# Fitting an antibody to a DNA polymerase surface

A surface that mixes carboxylates with leucines and an aromatic ring poses a chemical problem: a binder must cover the nonpolar groups without leaving the charged ones stripped of water and unpartnered. Here the surface belongs to a DNA polymerase from Alicyclobacillaceae, possibly a single domain of it, and the binder is an antibody Fv. All structures and outcomes come from computation, not experiment.

Target: MNQKILDKRYRIYDIAKKYEAKNIRIFGSQLRGSERQNSDIDLIVEFGEPNLLDRIRMKHDLEEELGMSVDLLTDDSLHPLLRDEILSEAKPL

Starting Fv: VH: EVQLVESGGSVVQPGRALRLSCAASGITFGLSAMYWVRQAPGKGLEWLGVIQLITGKIYYADSVKGRFTISRDNSKNTLYLQMNSLRIEDTAVYYCAKLSLSPGSVRTLRDVWGQGTTVTVSS VL: QSVLTQPRSVSGSPGQSVTISCTGTSSDFGDLNYASWYQQHPGKAPKFMIYDASKRPSGVPDRFSGSKSGNTASLIISGLQAEDEADYYCSSVNQSATMVFGGGTQLTVL

Predicted structure:
């Protein structure tokens, strides 16, 4: 897992709490340590209630904090043929 | 670059069984699911079922559930379709396909198809 | 009734644009966020052209594009070329990890 993301994990938790997002998981190149410096961060989260505006705001807050592009995902936004595969490989932050 | 090669298609009588193979070669770093599709002569594409390669979960189309079984041999990187109680309407070209994430991505997909193997069920 | 409805055929002249529609009639498959489009020439395997309603795989010319509105996905082919003459299939995936194809559309380039 990218050390920059690990170093800021408690800031990520604070931002998630602001938007009532839970079960924060990381996936993709940032998990495997094969990323380039400006690669997107793929985060999979659970929201208590649907709110598109909160997801947009949370994404922007995370990008500001991390200085990196963030792809903010939920379980049901994953491709259905690959969802269980992605979730089985994602790791808790 | 993934390549898929189907084999095992032949001419068989109704009521018989036949096993198709799909050999996968090439290196992928992304997560994948493999699936079977058939196409009867002059007809459209019909999805038959899928296997997810890490979890091992398998899903079938209602039209073949109970008669067809998907399995794989991880040691040979090979997907199988076991077809039992074959009917004349099972006559088709059978394709395997692999849906994969590109390395380091959750959104970028690749979908690769084999060239197909022909099954003819006739009396 | 077909779960995904496509016109049986469409036609266009070289250089023009055509649109092939795909309408989901089932609540289970009518969410076309994961719609894909496939091109199939006679005797060949289908080729992946569009995924997630509007994204192009690497190597697909940008004159192929996709969109969706409500229960209808569309494949748009601009600048038609003779080699675009083929059968085109849409597909949809439901939340239970099952997939269906439309009945197919024969494109003729006149």
């Amino acid at each position: 897992m990218n050390q920059k993301i690990l170093d800021k994990r408690y800031r990520i938790y604070d931002i998630a709490k602001k938007y009532e997002a839970k079960n924060i998981r990381i996936f993709g190149s940032q998990l495997r340590g094969s990323e380039r410096q400006n690669s997107d961060i793929d985060l999979i989260v659970e929201f208590g209630e649907p709110n598109l505006l909160d997801r947009i705001r949370m994404k922007h807050d995370l990008e500001e904090e991390l200085g990196m592009s963030v792809d903010l995902l939920t379980d049901d936004s994953l491709h259905p043929l690959l969802r269980d595969e992605i979730l089985s490989e994602a790791k808790p932050l | 670059e993934v390549q898929l090669v189907e084999s095992g298609g032949s001419v068989v009588q109704p009521g018989r069984a036949l096993r198709l193979s799909c050999a996968a070669s090439g290196i992928t770093f992304g997560l994948s699911a493999m699936y079977w599709v058939r196409q009867a002569p002059g007809k459209g594409l019909e999805w038959l079922g899928v296997i997810q390669l890490i979890t091992g979960k398998i899903y079938y189309a209602d039209s073949v559930k109970g008669r067809f079984t998907i399995s794989r041999d991880n040691s040979k990187n090979t997907l199988y379709l076991q077809m039992n109680s074959l009917r004349i309407e099972d006559t088709a070209v059978y394709y395997c396909a692999k849906l994969s994430l590109s390395p380091g991505s959750v959104r970028t997909l690749r979908d690769v198809w084999g060239q197909g193997t022909t099954v003819t069920v006739s009396s | 009734q077909s779960v995904l409805t496509q016109p049986r055929s469409v036609s266009g002249s070289p250089g023009q644009s055509v649109t092939i529609s795909c309408t989901g009639t089932s609540s289970d498959f009518g969410d076309l966020n994961y719609a894909s489009w496939y091109q199939q020439h006679p005797g060949k395997a289908p080729k992946f052209m569009i995924y997630d309603a509007s994204k192009r795989p690497s190597g697909v010319p940008d004159r192929f594009s996709g969109s969706k509105s409500g229960n209808t996905a569309s494949l748009i082919i601009s600048g038609l070329q003779a080699e675009d003459e083929a059968d085109y299939y849409c597909s949809s995936v439901n939340q239970s990890a099952t997939m269906v194809f439309g009945g197919g559309t024969q494109l003729t380039v006149l």

Numbering is sequential along each chain. Initially, heavy CDR-H2 meets target D84 and E85, CDR-H3 covers target F27, L82 and I86, and the light chain lies along target S77 to R83. Each variant is made from and compared with the incumbent, the best design so far.

## Heavy G104->D

Predicted binding is essentially unchanged, so the starting design stays. This CDR-H3 glycine only grazes target G28, S29 and D42. Aspartate brushes target S29 and R32 without forming a salt bridge.

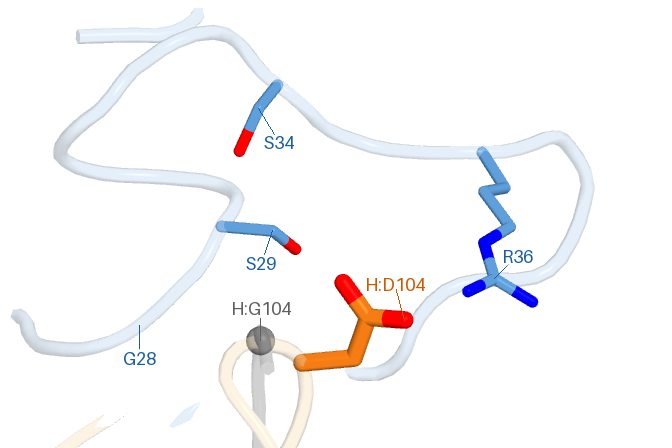
Heavy G104->D near target G28, S29, S34 and R36, with the old residue gray, the new orange and the target blue. Here and below, any dashes link polar atoms that lie close in one sampled model; the text counts only contacts that most of the models share.

## Heavy F29->A / heavy T55->D / light A97->L

This variant scores far below the incumbent and cannot be placed reliably on the target. Heavy T55 had rested against target D84 and E85, where another carboxylate could be repelled. However, heavy F29, which has no persistent target contact, may support CDR-H1, and leucine at light 97 could crowd target P80 and L81. The causes cannot be separated.

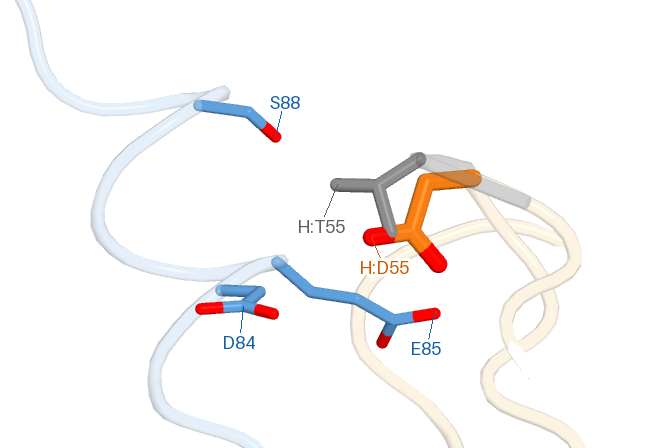
Heavy T55->D beside target D84, E85 and S88.

## Heavy I54->V

The variant scores level with the incumbent and is not kept. Valine preserves both the packing and the backbone hydrogen bond to target E85, so isoleucine's extra carbon appears dispensable.

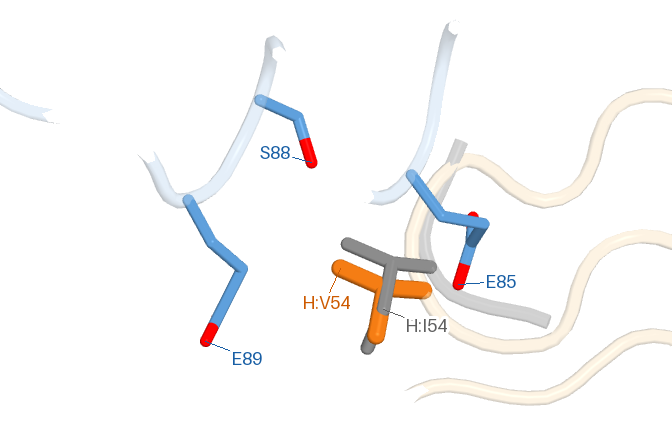
Heavy I54->V beside target E85, S88 and E89.

## Heavy G104->H / heavy L109->M / light Y34->A

Predicted binding is far weaker, with no dependable binding geometry. Light Y34 in CDR-L1 had covered target L78, H79 and P80 and hydrogen-bonded to the S77 backbone, which alanine could hardly do. That loss is a plausible cause, but the mutations at heavy 104 and at heavy 109, which lay against target H79, may contribute.

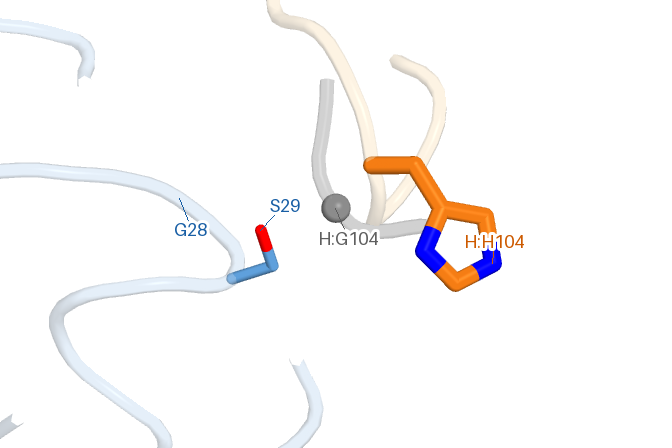
Heavy G104->H near target G28 and S29, with the variant superimposed on the incumbent's pose.

## Heavy L31->K

Lysine is expected to make a weaker binder. The CDR-H1 leucine lies against target F27, E85, I86 and E89. Lysine gains a salt bridge to target E89, but leaves F27 and I86 and approaches the positive R32. The new ion pair apparently cannot repay lost hydrophobic contact and added repulsion.

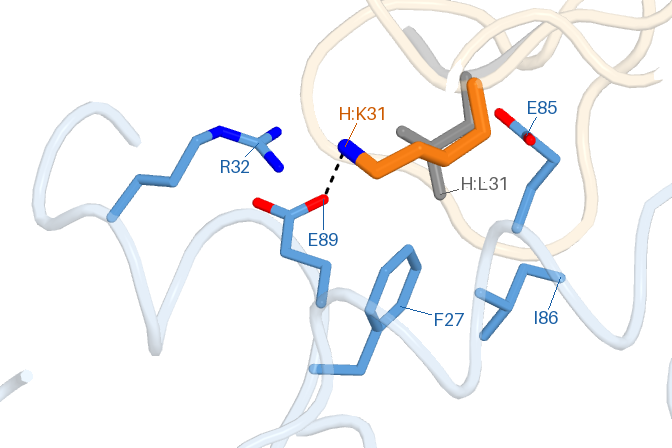
Heavy L31->K among target F27, R32, E85, I86 and E89.

## Light Q95->L

Predicted binding is weaker. Glutamine in CDR-L3 hydrogen-bonds to target R83, which leucine can only skim. Heavy K57 also loses its packing against target D84, so the cost may extend beyond the missing bond.

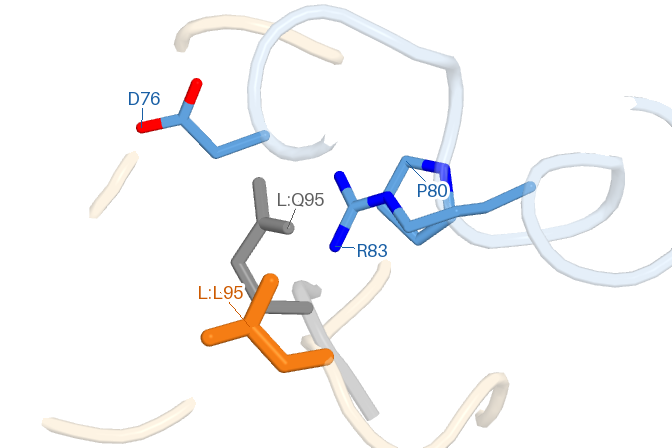
Light Q95->L near target D76, P80 and R83.

## Heavy L31->P

This variant scores above the incumbent and replaces it. Proline gives up target E89 but, unlike lysine, retains F27 and I86. Heavy S32 gains a backbone hydrogen bond to target E85, heavy I54 reaches target E89, and light V93 reaches target H79. Proline restricts backbone rotation and may hold CDR-H1 in a shape that suits the site.

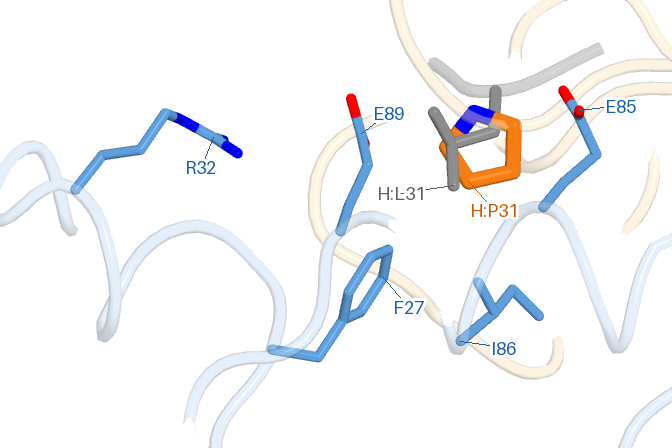
Heavy L31->P among target F27, R32, E85, I86 and E89.

## Heavy A33->V

Predicted binding hardly moves, and alanine stays. Both residues sit loosely by target L81 and L82, with valine also grazing E85. Heavy P31 gains contact with target E89, while hydrogen bonds from heavy Q52 to the target L81 backbone and from heavy T55 to target E85 disappear. These shifts may offset one another.

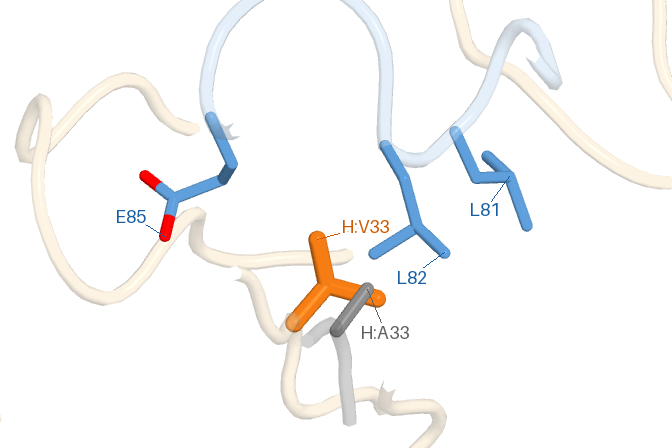
Heavy A33->V near target L81, L82 and E85.

## Heavy T55->N / heavy S100->D / light Y34->M

The combination scores below the incumbent. Heavy N55 keeps the backbone bond to target E85 but loses threonine's side-chain bond and its contact with target D84. Heavy D100 puts a charge near the nonpolar target L82. Light M34 still covers target S77 to P80, without tyrosine's ring or hydrogen bond. Heavy P31 reaches target E89 and heavy L99 reaches target H79, but evidently these gains are insufficient. No single mutation can be blamed.

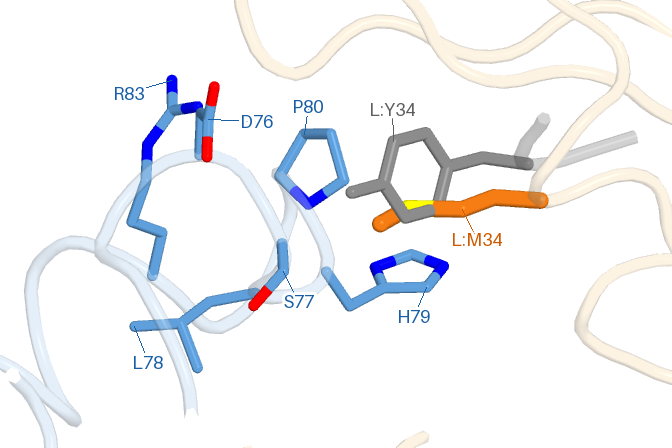
Light Y34->M beside target D76, S77, L78, H79, P80 and R83.

## Heavy G104->E

The result is a tie in predicted binding, so glycine remains. It has no lasting target contact in this incumbent, and glutamate only brushes target R36. An acid at this edge again brings no evident benefit.

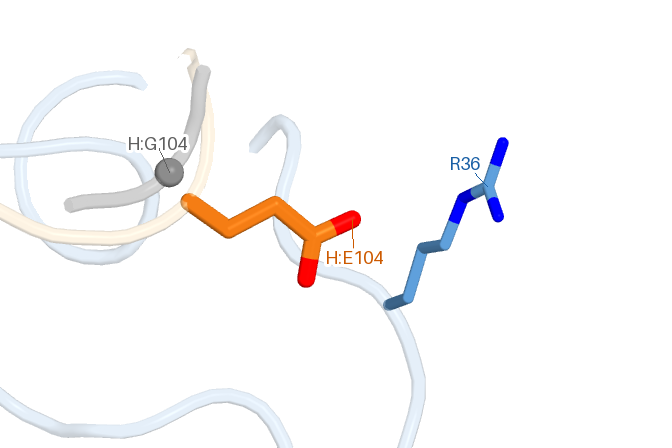
Heavy G104->E near target R36.

## Heavy T55->V / heavy K57->N / light Y34->F

Predicted binding is stronger, and all three mutations enter the incumbent. Heavy V55 resembles threonine in shape and preserves the packing against target D84 and E85 and the backbone bond to E85, though the hydroxyl's bond is gone. Heavy N57 gives up the salt bridge to target D84. Light F34 loses the bond to the target S77 backbone but covers S77 to P80, while heavy L99 gains target H79.

Those polar interactions are therefore dispensable in this combination, perhaps because they scarcely repay the cost of shedding water. The credit belongs to the set.

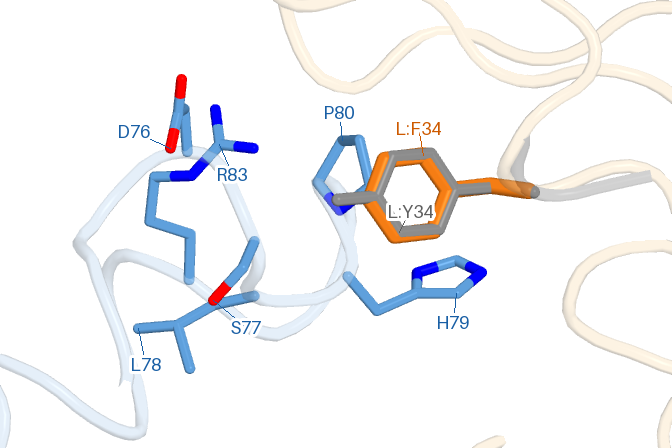
Light Y34->F beside target D76, S77, L78, H79, P80 and R83.

## Heavy S32->F / heavy L109->V / light N94->Y

This is expected to be a weaker binder. Heavy F32 loses serine's backbone bond to target E85, heavy V109 no longer reaches target H79, and light Y94 remains marginal to target P80. CDR-H2 also loosens: heavy L53 loses its backbone bond to target E85, heavy V55 its packing there, and heavy I54 its contact with target E89. The bulky phenylalanine may displace the loop, although its effect is not isolated.

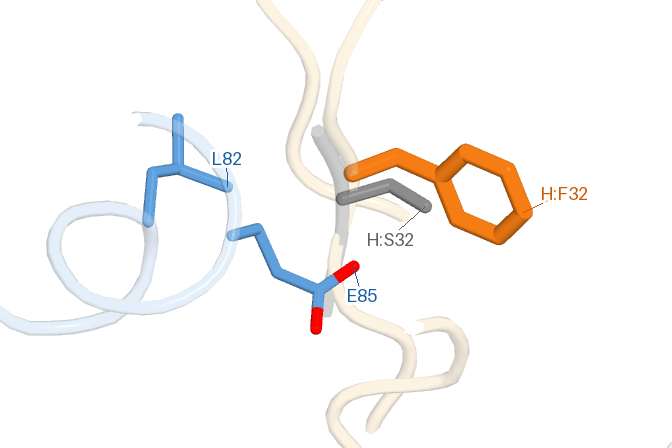
Heavy S32->F near target L82 and E85.

## Light Q95->L in the current incumbent

This time the mutation scores about even, and glutamine is retained. The hydrogen bond to target R83 is again lost, and leucine makes no stable contact. The earlier penalty thus seems to depend on context, possibly on heavy K57, since replaced.

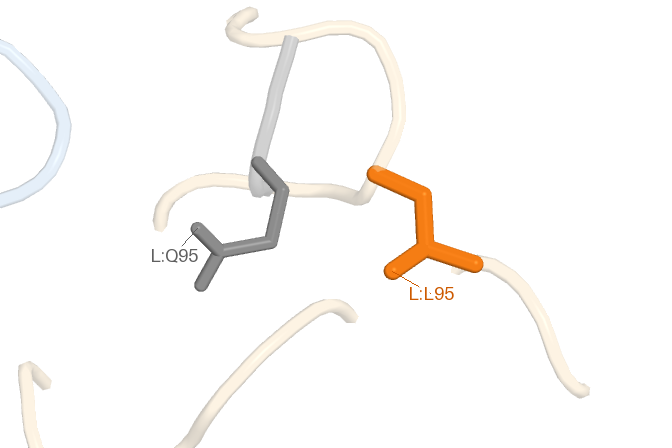
Light Q95->L, with the incumbent superimposed on the new pose and no target residue near enough to draw.

## Heavy P103->G

Predicted binding holds steady, and proline stays. Neither residue engages the target consistently. Heavy V106 gains target L78 while heavy L101 loses target L82, suggesting that CDR-H3 merely redistributes its contacts.

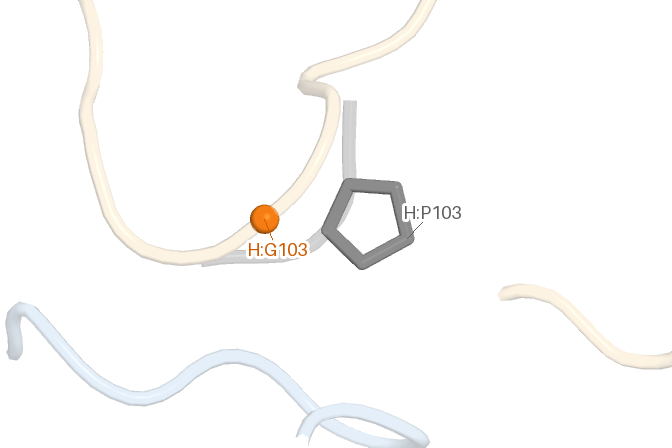
Heavy P103->G, with no target residue near enough to draw.

## Heavy I54->R / heavy S102->I / heavy G104->D

The variant scores much like the incumbent and is set aside. Heavy R54 keeps its hold on target E85 and forms a salt bridge with target E89. Heavy D104 meets target S29 and pairs with R32, while heavy I102 stays clear of the target. Heavy N57 gains a hydrogen bond to target D84, and heavy L99 loses target H79. Ion pairs at the rim may add little because water competes for them.

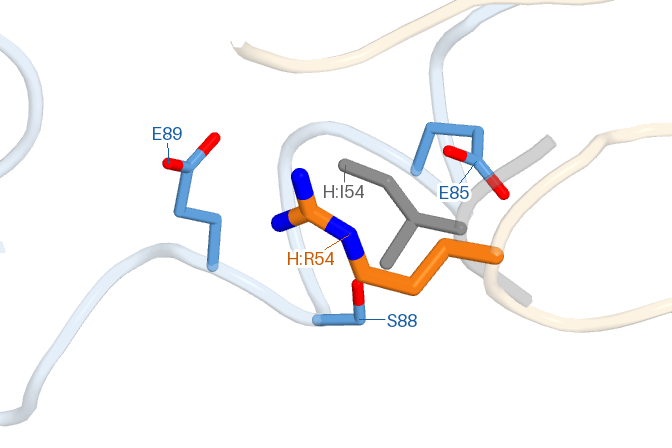
Heavy I54->R beside target E85, S88 and E89.

## Heavy L53->K / heavy L99->I / light F34->S

This variant is expected to be a far weaker binder, and its placement is too uncertain to assign contacts. Heavy L53 had offered its backbone to target E85, heavy L99 had covered target H79, L81 and L82, and light F34 had spanned target S77 to P80. Serine removes most of that last covering, as alanine did earlier, but both came with other mutations.

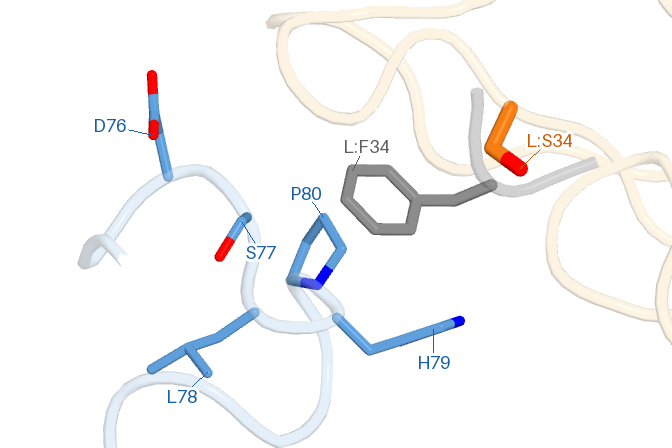
Light F34->S beside target D76, S77, L78, H79 and P80, with the variant superimposed on the incumbent's pose.

## What the target asks of a binder

The best design carries heavy L31->P / heavy T55->V / heavy K57->N / light Y34->F. Its predicted binding is far stronger than that of the starting design, with moderate confidence in the modelled interface.

Final Fv: VH: EVQLVESGGSVVQPGRALRLSCAASGITFGPSAMYWVRQAPGKGLEWLGVIQLIVGNIYYADSVKGRFTISRDNSKNTLYLQMNSLRIEDTAVYYCAKLSLSPGSVRTLRDVWGQGTTVTVSS VL: QSVLTQPRSVSGSPGQSVTISCTGTSSDFGDLNFASWYQQHPGKAPKFMIYDASKRPSGVPDRFSGSKSGNTASLIISGLQAEDEADYYCSSVNQSATMVFGGGTQLTVL

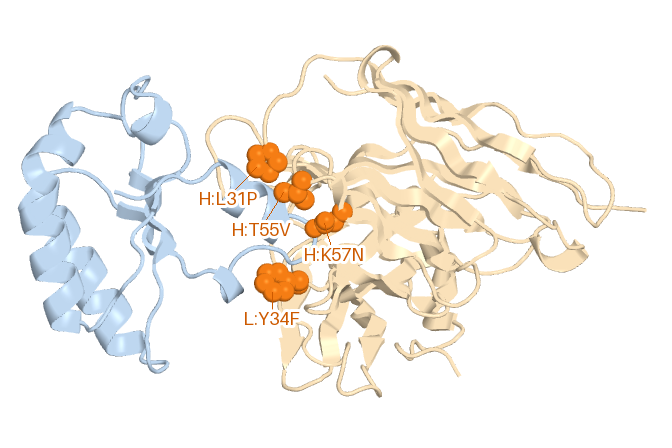
The final complex, with the target pale blue, the binder pale orange and the mutated side chains as orange spheres.

The predictions favor nonpolar cover for target F27, L82 and I86, shared among heavy P31, L99, L101 and V106. Proline at heavy 31 is the only mutation shown to help alone. Target E85 is held by backbone hydrogen bonds from heavy 32 and 53 to 55, so loop shape probably matters, with a small residue at 32 and a compact one such as valine at 55.

The target's S77 to L81 stretch appears to want an aromatic ring at light 34, supported by light V93 and heavy L99 and L109. Heavy Q52 bonds to the target L81 backbone and heavy R107 pairs with target D71, though neither is tested by mutation. Light Q95 is the safer partner for target R83.

The predictions argue against lysine at heavy 31 and, more tentatively because the mutations come in groups, against a small residue at light 34, bulk at heavy 32 or an acid at heavy 55. Added charges at heavy 54 and 104 bring no computed gain. The favored binder preserves hydrophobic cover and the backbone's grip on target E85 ahead of seeking more salt bridges.